The target is a NIPSNAP domain-containing protein from Sphingobium, possibly a single domain of it: MSVYLQATLELDYETLPVFLNIVPDMKRIAESAGWEMIAGLVTKIGRANTVIHLWKLPDMNAFDTGIQAMAAAPEAGRIYQELCKSGAKETLIFADAAPYSPSR

The starting antibody Fv has a heavy chain (HC) and a light chain (LC), each numbered sequentially: VH: EVQLQQSGAELVRPGASVKLSCTASGFTYDEYFTHWVKQRPEQGLEWIGRIVLRDGDTRYAPKFQDKATITADTSSNTAYLQLSSLTSEDTAVYYCTRKAIYTAEGMDYWGQGTTLTVSS VL: DIQMTQTTSSLSASLGDRVTISCRASQDISRYLNWYQQKPDGTVKLLIYYTSRLQSGVPSRFSGSGSGTDYSLTISNLEQEDIATYFCQQDYNGLRTFGGGTKLEIK

In silico complex, binder last:
Amino acid sequence: MSVYLQATLELDYETLPVFLNIVPDMKRIAESAGWEMIAGLVTKIGRANTVIHLWKLPDMNAFDTGIQAMAAAPEAGRIYQELCKSGAKETLIFADAAPYSPSR
Amino acid sequence: EVQLQQSGAELVRPGASVKLSCTASGFTYDEYFTHWVKQRPEQGLEWIGRIVLRDGDTRYAPKFQDKATITADTSSNTAYLQLSSLTSEDTAVYYCTRKAIYTAEGMDYWGQGTTLTVSS
Amino acid sequence: DIQMTQTTSSLSASLGDRVTISCRASQDISRYLNWYQQKPDGTVKLLIYYTSRLQSGVPSRFSGSGSGTDYSLTISNLEQEDIATYFCQQDYNGLRTFGGGTKLEIK
Repeated sequence: MSVYLQATLELDYETLPVFLNIVPDMKRIAESAGWEMIAGLVTKIGRANTVIHLWKLPDMNAFDTGIQAMAAAPEAGRIYQELCKSGAKETLIFADAAPYSPSR
Repeated sequence: EVQLQQSGAELVRPGASVKLSCTASGFTYDEYFTHWVKQRPEQGLEWIGRIVLRDGDTRYAPKFQDKATITADTSSNTAYLQLSSLTSEDTAVYYCTRKAIYTAEGMDYWGQGTTLTVSS
Repeated sequence: DIQMTQTTSSLSASLGDRVTISCRASQDISRYLNWYQQKPDGTVKLLIYYTSRLQSGVPSRFSGSGSGTDYSLTISNLEQEDIATYFCQQDYNGLRTFGGGTKLEIK
């Protein structure tokens, strides 16, 4: 049964461009684990320098597979880990599709 | 059309202060940093600092923290560089330039430069 | 601070030559390295960003490469308009620094 993952990453002015630059590589790796990116967003109004990714996963096992693959990525994985060490905050929310969702 | 229009040349005395300006037009300024860069004669480029025009957020190179103050006027899309306690070491061309906040792109558009001469 | 070193301050080459300009960082900058061209009149243009990405409008005879601490700019088929000073610049840690520059002359 498909699940949806919202990943919210709180960055700053210096780390945001670095994160956004590595996302294409990490997206490709996540897609190899069956993840489908539904939306990639950067906040316009509200808390600055915040990225929101909405993913569709085939199941919760795909989450573990994708995380392990992304953590092992040569350059992008290392940079992602450095961003998290620098104080970036990532919040994950797992959800089911609502009945009115265009993508169920 | 993208423009970064800088204020005119300045001739000032040692010990004085000066305020240089850089006015942005032709692009969405809240998607860009505005940077200041110094170039002394026969020396390379030195990054001074940057500002985000929409909220005034700044960052400085350590060398310039006690020399430079970067401010902005959001109503006129203008960034300012104030230099204090001027010495002959401050004689240089000062560039403003922009860099996209959301990408790994470099400083892709540069103002014409403002020549500052500090004469003793 | 991350120090950027361009050991060659001046370089002479002939029209049509292939020229390589080197840049070294004092620490790993993970390919966040840009190249700028400054013409004799003072005009500065971005050539290359993120090591190897060509800026729009820049001729394809310009290319960049490198990783870790060692980076280079290559100009193939050198033309008269390429007379300029070339600067590398790191954009890794929010405290941008430039190399000292390499002045290119045609002999």

All structures and effects described here are computed predictions, and none comes from a binding measurement.

The first mutant, HC D55W, replaces a CDR-H2 aspartate that hydrogen-bonds to target Y13 and lies against it. The modelled interaction gets much weaker, and the starting design remains the parent. No reliable binding pose emerges, probably because the bulky indole crowds Y13 and cannot accept its hydrogen bond.

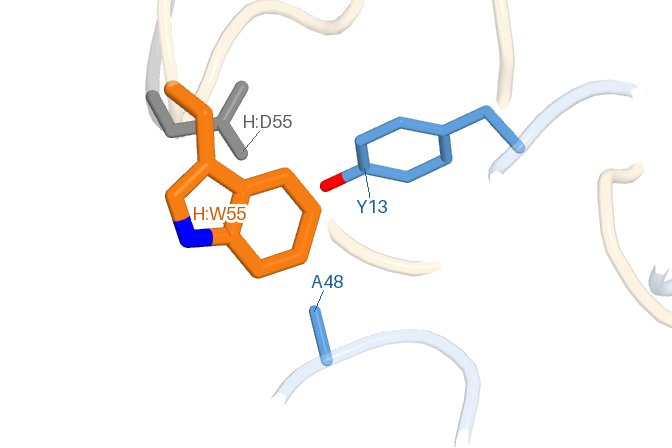
HC D55W laid onto the parent's pose near target Y13 and A48, with the old side chain gray, the new one orange and target residues blue. Each close-up shows one of several predicted models, with close polar atoms joined by dashes; the text follows the consensus of the predictions, so the two can differ.

HC R50Y removes a CDR-H2 arginine that forms a salt bridge with target E14. This mutant scores far below the parent. The model cannot place it with confidence, which suggests that a neutral ring is no substitute for the charged group facing E14.

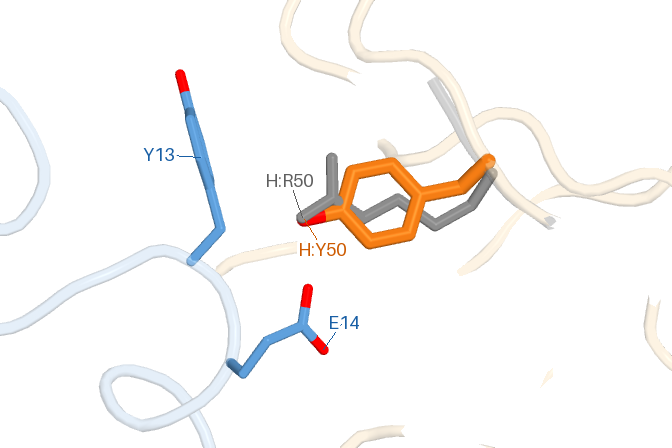
HC R50Y laid onto the parent's pose, with target Y13 and E14.

HC A100D introduces a negative charge at a CDR-H3 position that has no stable contact with the target. The modelled interaction gets stronger, and the mutant becomes the parent. The aspartate makes no lasting contact either, so the contacts do not explain the gain.

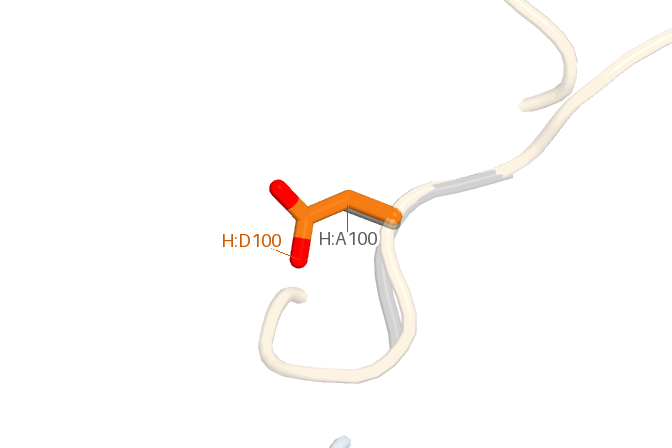
HC A100D, with no target residue near enough to be drawn.

In CDR-L2, LC Y50M replaces a tyrosine that rests against target N21. The mutant scores below the parent and is dropped. Methionine only grazes N21, and LC Y32 loses its hydrogen bond to that residue. LC Y32 bonds to target E82 instead, while LC Y92 moves from E82 to target K85. The flat ring may support the arrangement around N21 better than a flexible chain does.

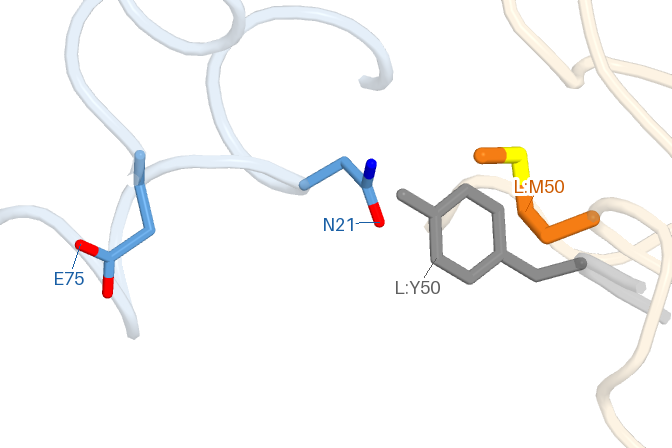
HC-independent close-up of LC Y50M, with target N21 and E75.

HC F33W enlarges a CDR-H1 ring that packs against target Y13. A weaker modelled interaction results. Tryptophan touches both Y13 and target E14, but HC R54 loses its hydrogen bond to Y13, HC I101 loses its packing there, and LC Y92 releases target E82. The larger ring probably disturbs the close fit around Y13.

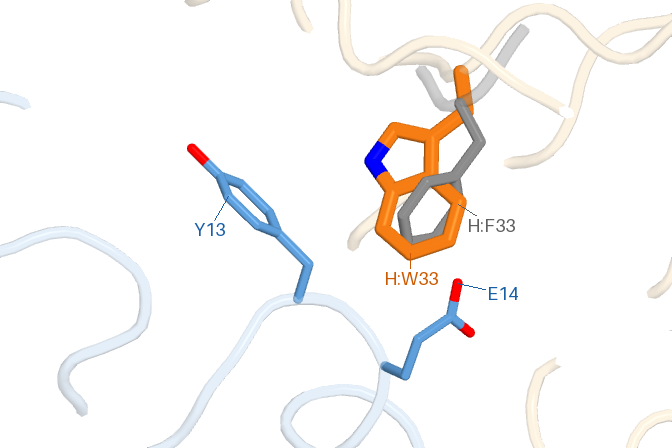
HC F33W, with target Y13 and E14.

HC Y102L alters the CDR-H3 residue that covers target L16, L20 and V42. The mutant scores about level with the parent, which is retained. Leucine keeps L16 and L20 but no longer reaches V42, so nonpolar contact with the leucines appears sufficient.

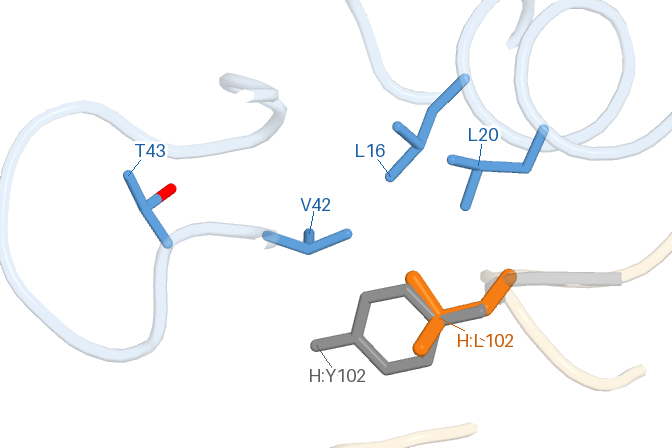
HC Y102L, with target L16, L20, V42 and T43.

LC S30P replaces a CDR-L1 serine that hydrogen-bonds to target R78. This mutant scores above the parent and succeeds it, carrying HC A100D along. Proline packs against target E75 and I79, LC R31 gains a salt bridge with E75, and LC Y92 now lies against target V18 and I79. The rigid, nonpolar ring may seat the loop against the target helix, outweighing the lost hydrogen bond.

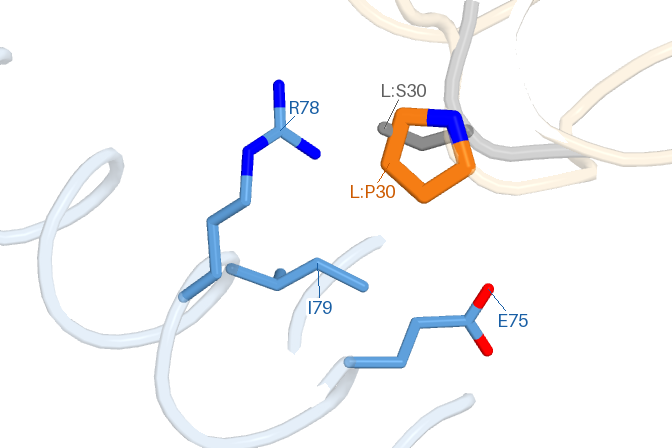
LC S30P, with target E75, R78 and I79.

HC F33Y adds a hydroxyl to the ring that lies against target Y13. The modelled interaction weakens sharply. Tyrosine keeps the packing and hydrogen-bonds to the Y13 backbone, and LC Y92 gains contact with target K85. However, LC P30 leaves target E75 and I79, and LC D28 loses a salt bridge with target R78. As with tryptophan, extra bulk here seems to shift the pose at a cost elsewhere.

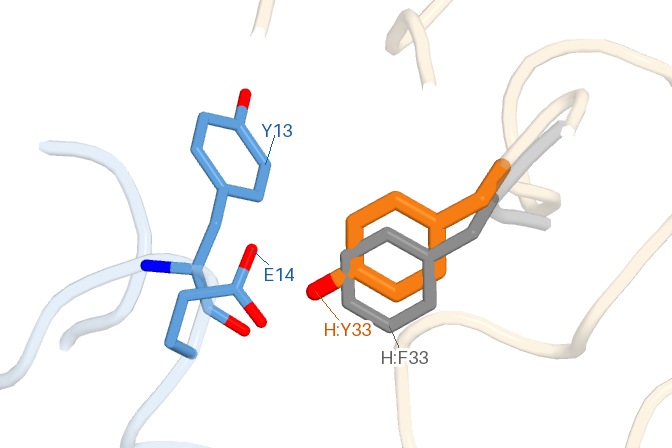
HC F33Y, with target Y13 and E14.

HC I101L changes the branching of a CDR-H3 side chain that also packs against target Y13. The modelled interaction is essentially unchanged, and the substitution is not kept. Leucine preserves the contact, although LC Y92 loses touch with target I79. Either aliphatic shape appears to suit the tyrosine ring.

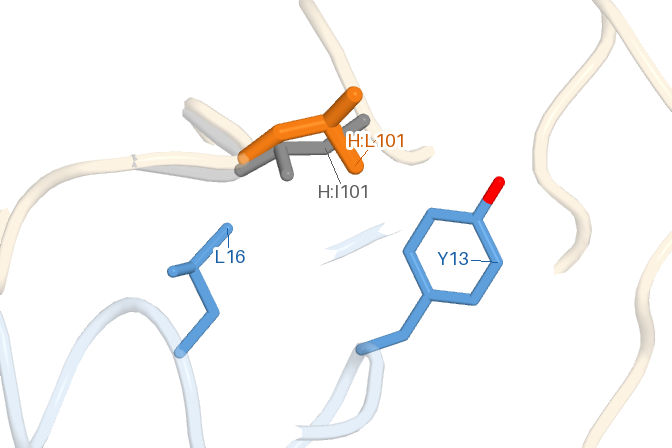
HC I101L, with target Y13 and L16.

HC R50K puts a different positive side chain in place of the arginine paired with target E14. It falls far below the parent in score, and no dependable pose is found. Charge alone is apparently insufficient, and the reach and flat, multiple-donor shape of arginine's guanidinium group may be needed.

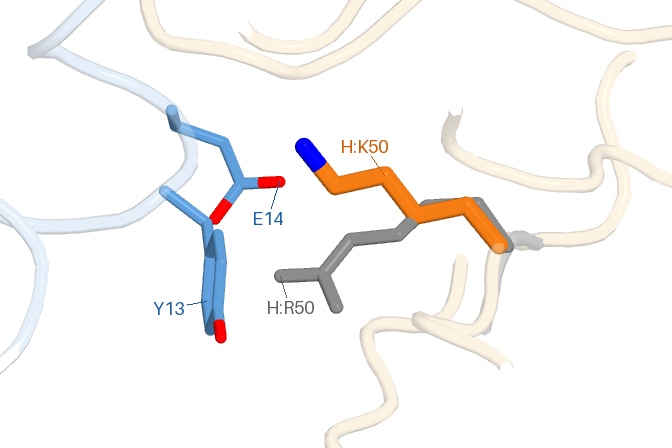
HC R50K laid onto the parent's pose, with target Y13 and E14.

In CDR-L3, LC Y92H replaces a tyrosine that packs against target V18 and I79 and hydrogen-bonds to target E82. The modelled interaction becomes much weaker. Histidine makes only a glancing contact with V18, LC P30 separates from target E75 and I79, and HC R59 loses a salt bridge with target E14. The smaller, more polar ring probably cannot cover the nonpolar surface and also reach E82.

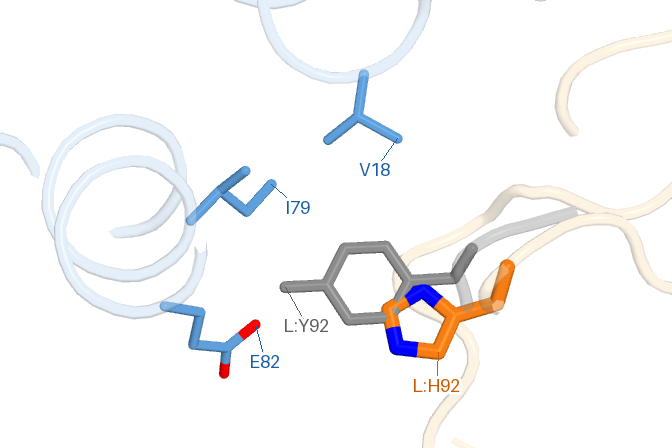
LC Y92H, with target V18, I79 and E82.

HC A104L enlarges a CDR-H3 alanine that sits against target N21. The parent scores above this mutant and stays. Leucine touches target P17 and V18 as well as N21, HC D30 pairs with target K44, and LC Y32 gains contacts with target E82 and K85. Meanwhile, LC D28 loses target R78, and LC P30 loses target E75 and I79. The longer side chain likely wedges the partners into a less favorable orientation.

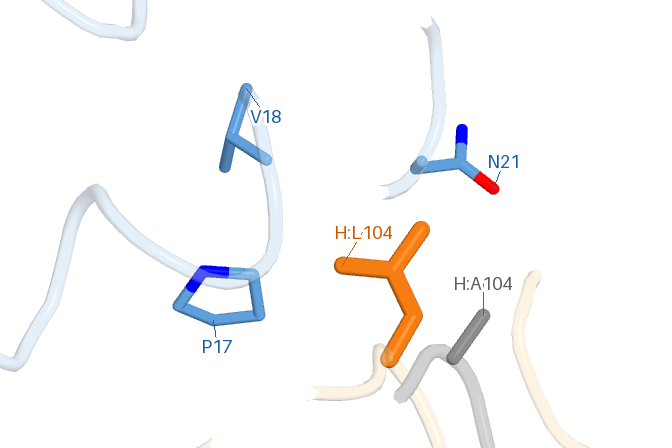
HC A104L, with target P17, V18 and N21.

LC Y32N replaces a CDR-L1 tyrosine that packs against target V18 and N21 and hydrogen-bonds to both N21 and the V18 backbone. The mutant scores far below the parent. Asparagine retains only the bond to N21, and LC R31 gains a salt bridge with target D25. HC Y102 comes away from target L16 and L20, and LC Y50 loses a hydrogen bond to N21. A short polar group seems unable to hold this helix as the ring does.

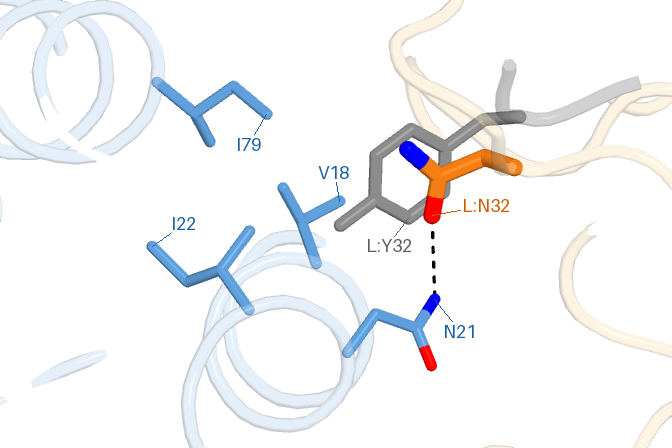
LC Y32N, with target V18, N21, I22 and I79.

HC R50N places a short, neutral amide where arginine pairs with target E14. A much weaker modelled interaction follows, and the pose is again undetermined. Together with the tyrosine and lysine mutants, this points to a need for arginine's particular combination of charge and geometry.

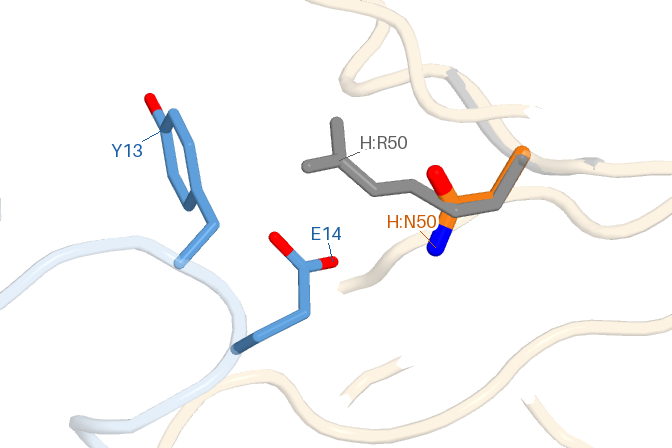
HC R50N laid onto the parent's pose, with target Y13 and E14.

LC Y92F removes the hydroxyl from the tyrosine that lies on target V18 and I79 and bonds to target E82. The mutant scores below the parent, though by less than the histidine mutant does. Phenylalanine packs against target K85 instead, and LC P30 and LC R31 both lose target E75. The bond to E82 probably helps hold the ring over V18 and I79.

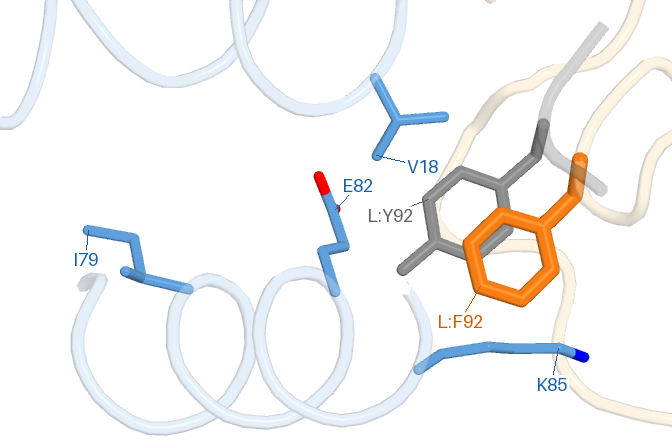
LC Y92F, with target V18, I79, E82 and K85.

HC A104V puts a branched side chain in place of the alanine against target N21. The modelled interaction is about as strong as before, so the parent stands. Valine keeps the N21 contact, while LC R53 loses its hydrogen bond to that residue. The site seems to have room for valine, though not for the longer leucine.

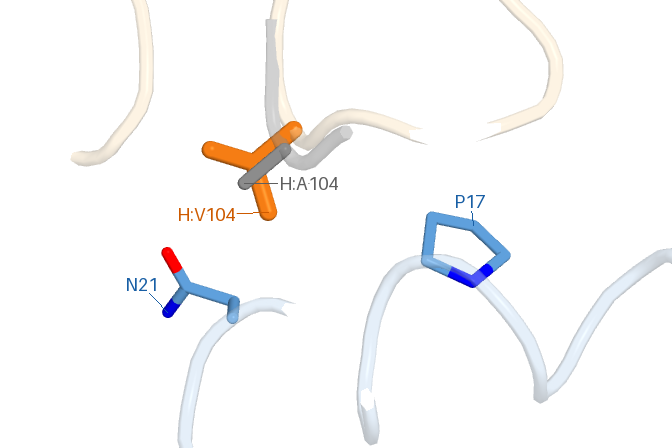
HC A104V, with target P17 and N21.

LC Y32G removes the side chain that packs against and hydrogen-bonds to target V18 and N21. The modelled interaction gets far weaker. Glycine makes no stable contact, and although LC R31 moves onto V18, LC D28 loses target R78 and LC P30 loses target E75 and I79. LC D91 also comes close to the like-charged target E14. As with asparagine, loss of the ring appears to unsettle the wider interface.

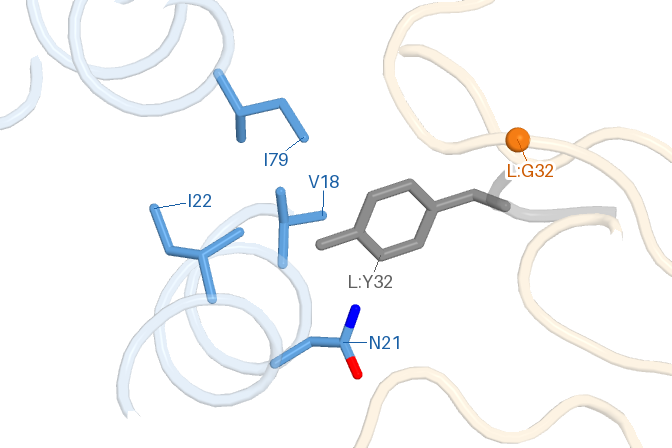
LC Y32G, with target V18, N21, I22 and I79.

The best design carries HC A100D and LC S30P. It scores far above the starting design, and its predicted interface is of moderate confidence.

Its sequence is: VH: EVQLQQSGAELVRPGASVKLSCTASGFTYDEYFTHWVKQRPEQGLEWIGRIVLRDGDTRYAPKFQDKATITADTSSNTAYLQLSSLTSEDTAVYYCTRKDIYTAEGMDYWGQGTTLTVSS VL: DIQMTQTTSSLSASLGDRVTISCRASQDIPRYLNWYQQKPDGTVKLLIYYTSRLQSGVPSRFSGSGSGTDYSLTISNLEQEDIATYFCQQDYNGLRTFGGGTKLEIK

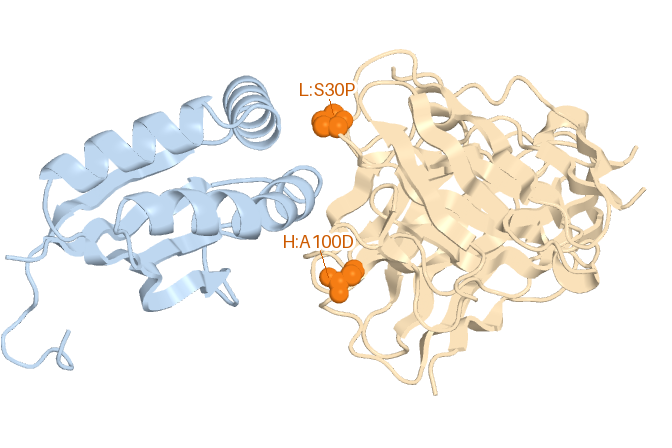
The final complex, with the target pale blue, the binder pale orange and the side chains that differ from the start shown as orange spheres.

The predictions favor a binder that fits closely around the target's Y13–E14 loop and also holds the neighboring helices. At Y13, they favor phenylalanine at HC 33, aspartate at HC 55 and either isoleucine or leucine at HC 101. Target E14 calls for arginine at HC 50, with HC R59 and LC R96 supplying further salt bridges. Target L16 and L20 accept either tyrosine or leucine at HC 102.

Around target V18, N21, I79 and E82, the predictions favor tyrosines at LC 32, LC 50 and LC 92, which combine packing with hydrogen bonding, and a small residue at HC 104. Proline is preferred to serine at LC 30, against target E75 and I79 and flanked by the salt bridges of LC D28 and LC R31. Aspartate is preferred to alanine at HC 100, for no reason evident in the contacts.

The changes to avoid are replacing HC R50, even with lysine, adding bulk at HC 33 or HC 55, going as large as leucine at HC 104, and giving up these LC tyrosines. In these models, a new local contact does not make up for disrupting the fit elsewhere in the interface.